# Shaping a nanobody against a PEGA domain

A tryptophan, flanked by an asparagine and an arginine, marked the loop-built site on this target, a bacterial PEGA domain-containing protein. All structures and outcomes here were computed, so every effect on binding is a prediction.

Target sequence: MEHVIVRFPESRIVFIDGAEGGITNRRLRVDEGTHTFKLADPKDYTPNWRRPTVTGTNPNKPMEVIFEKIQV

Starting nanobody: QVQLVETGGGSVQAGDSLTLSCAASERITGMIEIGWYRQVPGKEREPVAALILILGRTNYADSVEGRFTISRDNAKNTMYLRMSSLKPEDTAVYYCAARVLIRRGTHEQYWGQGTQVTVSS

Backbone model:
Amino acid sequence: MEHVIVRFPESRIVFIDGAEGGITNRRLRVDEGTHTFKLADPKDYTPNWRRPTVTGTNPNKPMEVIFEKIQV
Amino acid sequence: QVQLVETGGGSVQAGDSLTLSCAASERITGMIEIGWYRQVPGKEREPVAALILILGRTNYADSVEGRFTISRDNAKNTMYLRMSSLKPEDTAVYYCAARVLIRRGTHEQYWGQGTQVTVSS
């Protein structure tokens, strides 16, 4: 079981492989492996997706997955 | 109506290189992001690579980073995916896609019809 924080300037639902997986800026638990991360609407963020391989994490050193807010 | 057309697919052996092209039928204004997706039968379409135009940056799935390179020829309205060190796991139908701002707060994603890439071991 791996640990991820999805970073975004505001609270937003995180989708992991198409399923609701948590909230931005909170530590999330995911299985080891490659996962697609996206945010819920509105589509005011970039990139449109992140697909990291999540491995080698622990609760004190989660992987950060970063999305930036855009004006669109 | 904008159409995206992929070319360059084919059958190759593991370790080979292949370059895919995606041509737009006309100049697209308002493009935010362009990229490539792939789909294996029985699985959902997964993202592979993107050029984030609003930031001037590239974004790759970890499984392809270092092996695949996305690029664009602005003069030709054409995007490319150069794939090197191909593996059997890269076998899929590859789709190009464009995310376009239609109006403030509204955007749309356009898709090509796909091109098959088959990598034999």

Numbering runs sequentially along each chain, not by an antibody scheme. The starting binder, the first lead, set its framework against target W49 and R51. Its CDR2 loop covered target T46, P47 and I70, while CDR1 and CDR3 met target N48. All replacements were made in the binder.

## 1. E33Q and I52V

The modelled interaction suffered greatly with E33Q and I52V. In CDR1, E33 had hydrogen-bonded to the backbone of target N48, and I52 in CDR2 had rested against target P47. The variant could not be placed reliably, leaving the lost charge and the shorter side chain both suspect.

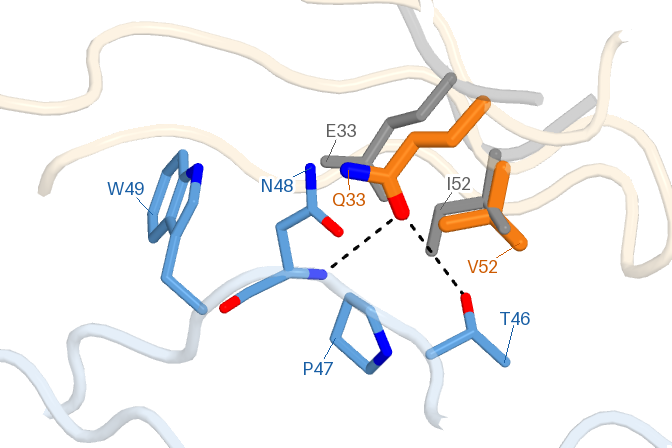
E33Q and I52V near target T46, P47, N48 and W49, with old side chains gray, new ones orange and target residues blue. Each close-up shows one of several predicted models, with close polar atoms joined by dashes; the text goes by what most predictions agree on, which may be fewer bonds.

## 2. I32R and N59D

With I32R and N59D, the binder was expected to bind much less tightly. I32 in CDR1 had only grazed target I70, whereas N59 in CDR2 had hydrogen-bonded to target R50 and the W49 backbone. No dependable pose emerged; aspartate's inability to donate a side-chain hydrogen bond may have contributed.

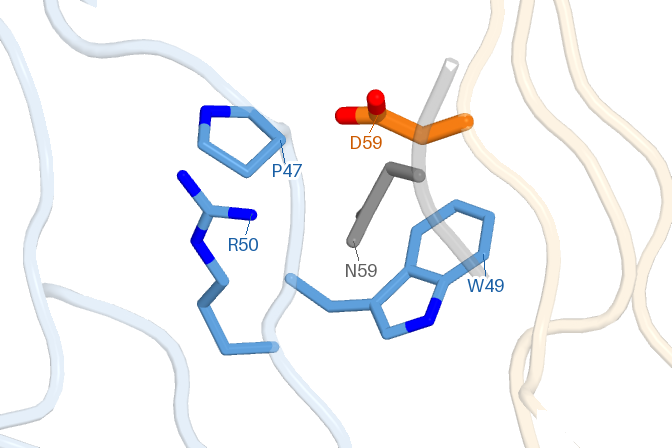
N59D beside target P47, W49 and R50.

## 3. G30N and H107K

Predicted binding was reduced after G30N and H107K. Position 30 in CDR1 made no lasting contact either way. In CDR3, lysine kept histidine's contact with target K43 and added a backbone hydrogen bond there. Those contacts did not explain the decline, though neighbouring lysines might repel.

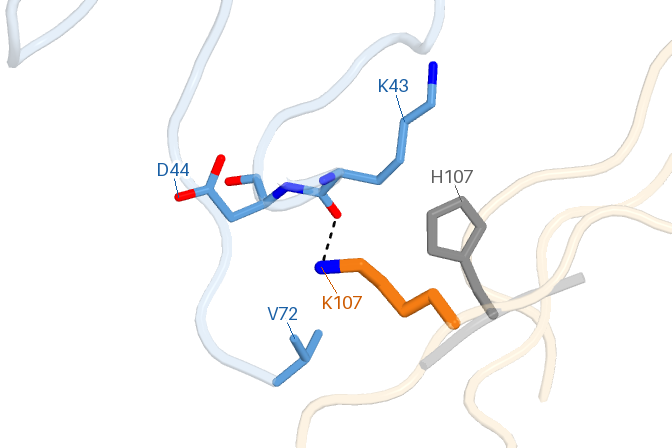
H107K with target K43, D44 and V72.

## 4. R99S and H107S

Making R99S and H107S in CDR3 gave a binder predicted to bind better. S99 kept a hydrogen bond to target N48 but lost arginine's bond to the Y45 backbone. S107 traded packing against target K43 for a backbone-to-backbone bond. Binder E33 gained a bond to target N48 and framework Y37 met target W49, although binder N59 released target R50. Smaller side chains perhaps let the surfaces settle together. This became the current lead.

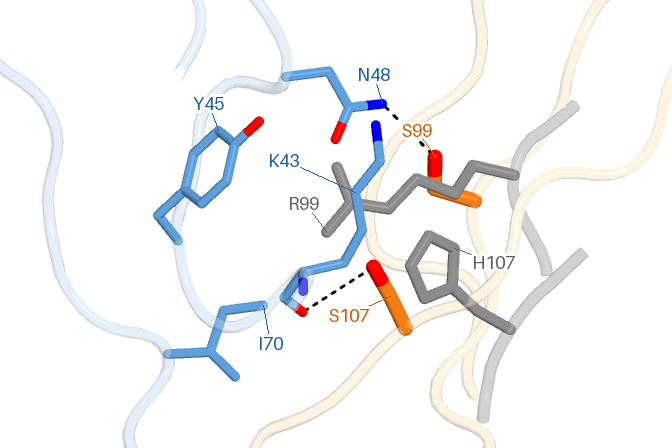
R99S and H107S with target K43, Y45, N48 and I70.

## 5. A50I, L55R, S99V and L101M

The computed interaction suffered badly with A50I, L55R, S99V and L101M. In CDR2, A50 had brushed target W49 and L55 had lain against target T46 and E68; L101 in CDR3 had touched target V72. Valine could not reproduce S99's hydrogen bond to target N48, but without a trustworthy pose no single cause stood out.

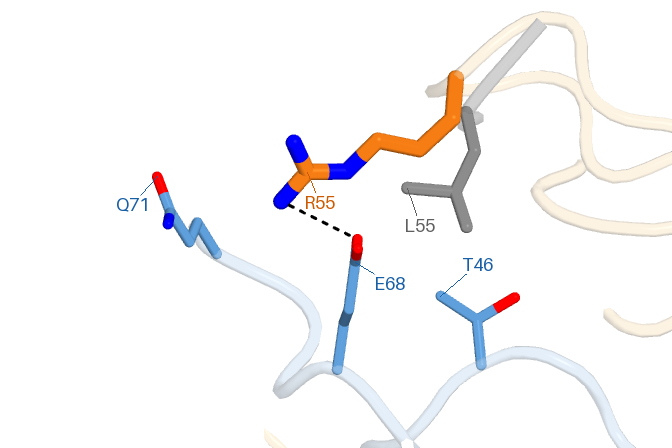
L55R near target T46, E68 and Q71.

## 6. E33D and S107K

With E33D and S107K, much weaker binding was expected. The lead's E33 bonded to both the backbone and side chain of target N48, which the shorter aspartate might not reach. Lysine again put positive charge beside target K43, where S107 had bonded. The variant's placement was uncertain.

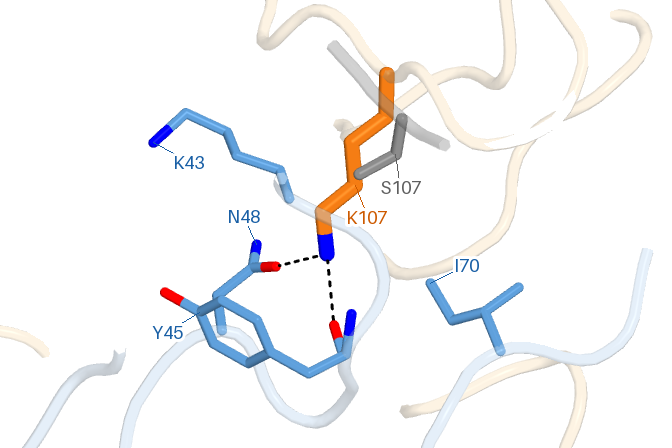
S107K with target K43, Y45, N48 and I70.

## 7. I32Q, L55Y, R104S and G105I

Modelled binding fell sharply after I32Q, L55Y, R104S and G105I. In CDR3, R104 had skimmed target V72 and G105 had paired with its backbone. Tyrosine added bulk where L55 met target T46 and E68, and glutamine made the peripheral position 32 polar. No reliable complex was available to separate these effects.

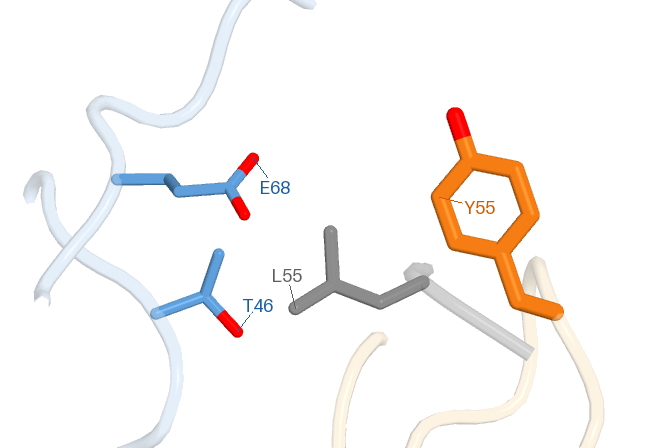
L55Y near target T46 and E68, with the variant laid onto the earlier pose.

## 8. R57T and G105R

Given R57T and G105R, the binder was predicted to bind better. Neither residue at 57 in CDR2 held a steady contact. R105 gave up glycine's backbone bond to target V72 and lightly touched target K43, D44 and I70, while binder T106 settled against K43. Attraction to the acidic D44 was conceivable, though no salt bridge appeared. Both replacements passed into the current lead.

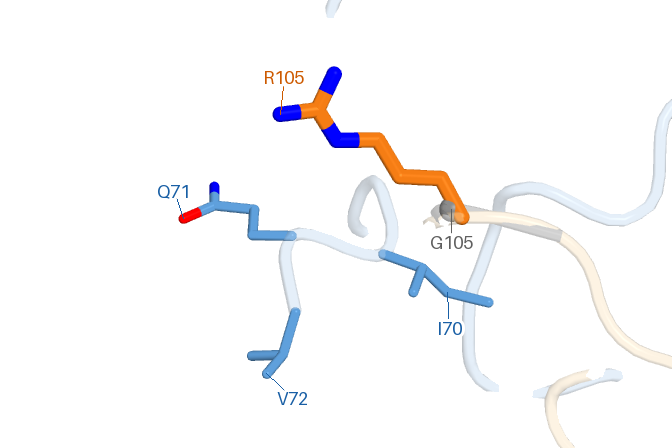
G105R with target I70, Q71 and V72.

## 9. I52V and Q109T

The predicted interaction was essentially unaffected by I52V and Q109T. Valine still covered target P47, and position 109 in CDR3 lost only a faint contact with target N48. Gains and losses elsewhere seemed to balance, and the lead stayed. Tolerance of V52 cast suspicion on E33Q in design 1.

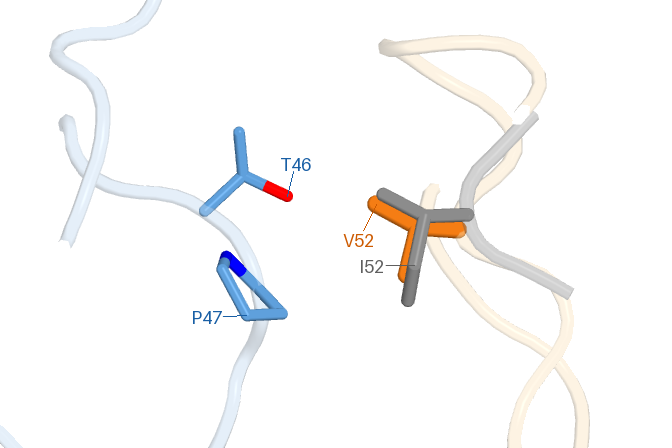
I52V beside target T46 and P47.

## 10. E33L and R105F

With E33L and R105F, the binder was expected to hold far less tightly. Leucine's side chain could not hydrogen-bond to target N48, and phenylalanine removed the positive charge near target D44. Either might have mattered, as no convincing pose was found.

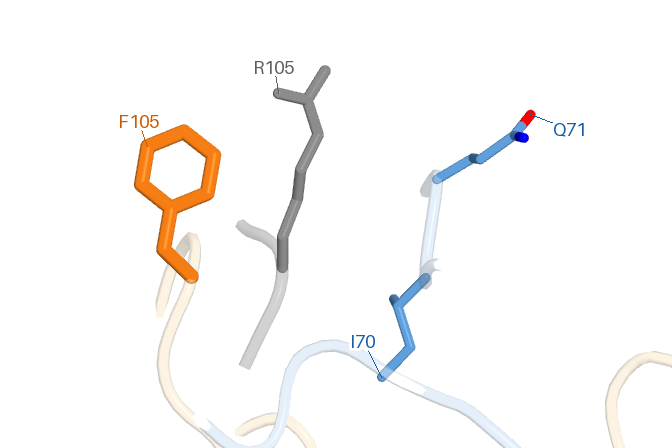
R105F near target I70 and Q71, with the variant laid onto the earlier pose.

## 11. L55S and N59D

Computed binding dropped steeply after L55S and N59D. Serine offered little of leucine's surface to target T46 and E68, and aspartate again replaced the amide that bonded to the target W49 backbone. The binding arrangement remained unresolved.

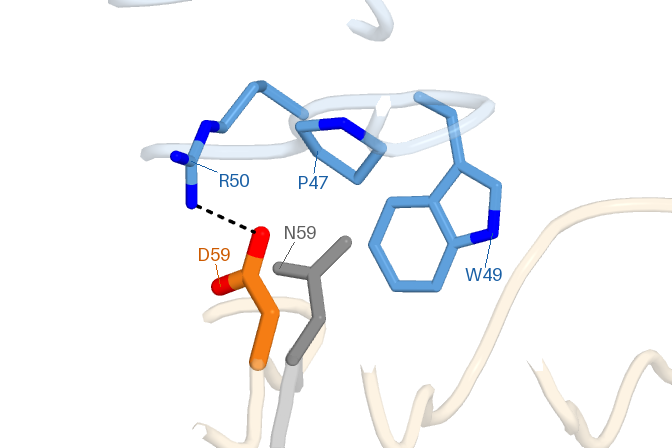
N59D with target P47, W49 and R50.

## 12. E33L, I54Q, L55F and S107D

Introducing E33L, I54Q, L55F and S107D was predicted to make binding far worse. The design removed E33's bonding group for target N48, made I54 in CDR2 polar where it had covered target T46 and I70, enlarged L55 and put an acid beside target K43. With no credible pose, the cause stayed open.

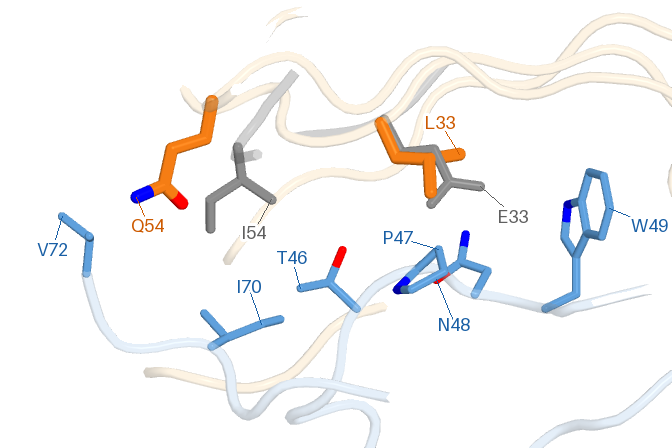
E33L and I54Q near target T46, P47, N48, W49, I70 and V72, with the variant laid onto the earlier pose.

## 13. E33Y, I54L, S99V and Q109D

The modelled interaction suffered heavily with E33Y, I54L, S99V and Q109D. E33, S99 and, faintly, Q109 had all met target N48, so its polar surroundings were plausibly disrupted. Leucine also changed the branching against target T46 and I70. This variant could not be positioned with confidence.

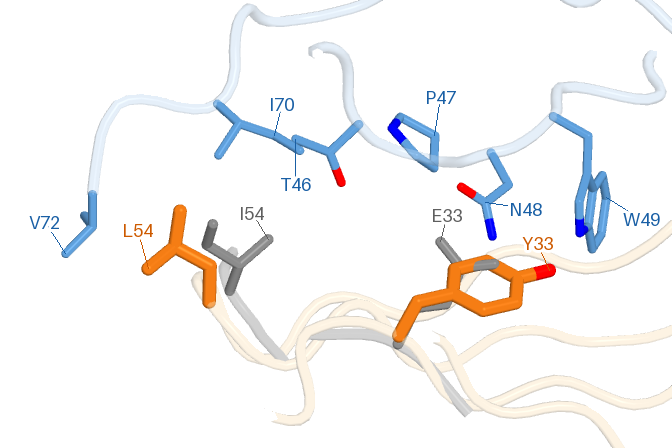
E33Y and I54L near target T46, P47, N48, W49, I70 and V72, with the variant laid onto the earlier pose.

## 14. A50S, L101A, R105S and S107R

With A50S, L101A, R105S and S107R, far looser binding was expected. Yet S50 pressed against target W49, S105 met target P42 and K43, and R107 hydrogen-bonded to target N48 and the K43 and Y45 backbones. A101 lost leucine's light contacts, binder I54 left target T46, and binder T106 left target K43. The contacts did not account for so large a decline, showing that added hydrogen bonds need not improve a design.

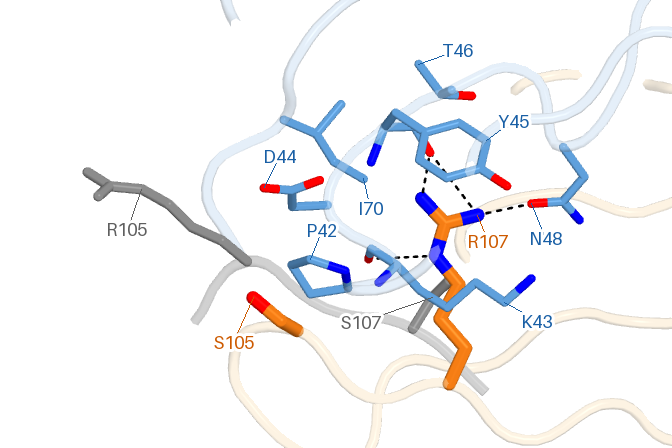
S107R and R105S with target P42, K43, D44, Y45, T46, N48 and I70.

## 15. R105G and Q109T

Predicted binding was reduced after R105G and Q109T. Glycine, like arginine, only skirted target K43, D44 and I70, and T109 brushed target K43 and N48. The contacts explained little, but Q109T had been tolerated in design 9, suggesting that R105 was useful.

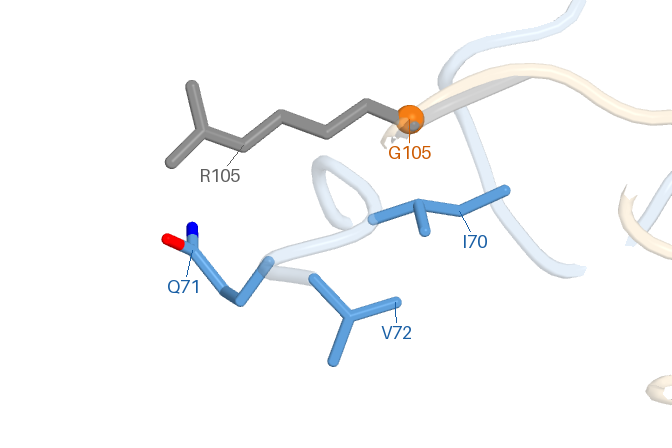
R105G with target I70, Q71 and V72.

## 16. G30R, I52V, R103P and Q109T

Carrying G30R, I52V, R103P and Q109T, the binder was predicted to bind better. V52 stayed against target P47 and T109 remained marginal. Positions 30 and 103 made no steady contact, yet binder R105 now leaned on target V72 and binder T106 on target D44. Since I52V and Q109T together had been neutral, G30R or R103P probably contributed, perhaps through proline stiffening CDR3. All four were kept.

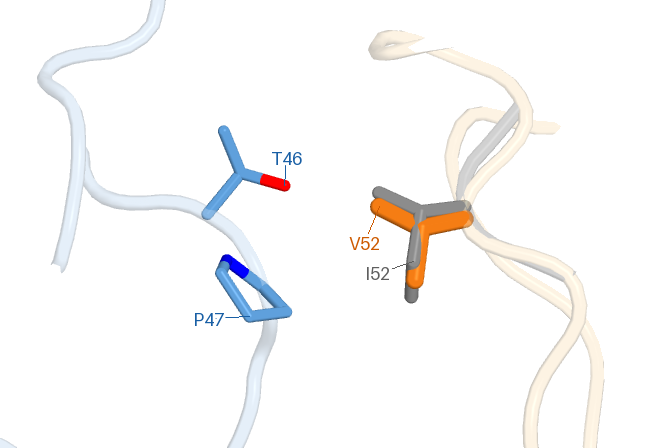
I52V with target T46 and P47.

## The resulting binder

Design 16 was the best overall, with a confidently modelled interface and much better predicted binding than the start. It carried G30R, I52V, R57T, R99S, R103P, G105R, H107S and Q109T.

Final sequence: QVQLVETGGGSVQAGDSLTLSCAASERITRMIEIGWYRQVPGKEREPVAALVLILGTTNYADSVEGRFTISRDNAKNTMYLRMSSLKPEDTAVYYCAASVLIPRRTSETYWGQGTQVTVSS

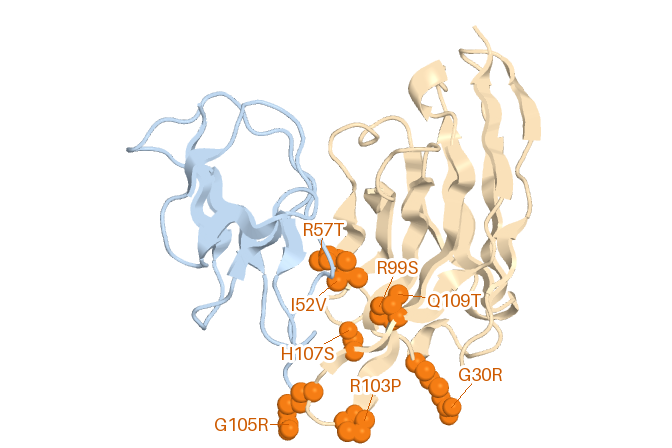
The final complex, with the target pale blue, the binder pale orange and side chains that differ from the start as orange spheres.

## What the target wants

The predictions favored polar partners for target N48, namely binder E33 and S99, and a small serine at 107 whose backbone paired with target K43. They favored aliphatic cover from binder I54 and L55 over target T46, I70 and E68, with valine or isoleucine at 52 against target P47. Binder N59 bonded to the target W49 backbone, while Y37 and A50 flanked that residue. R105 and T106 lined the CDR3 edge. Framework E46, P47, A61 and D62 held target R51, E46 through a salt bridge, but were never varied.

Every design that replaced binder E33, I54, L55 or N59, or put valine at 99 or a charge at 107, was predicted to bind worse. Each contained other replacements too, so these are changes to avoid provisionally rather than individually proven faults.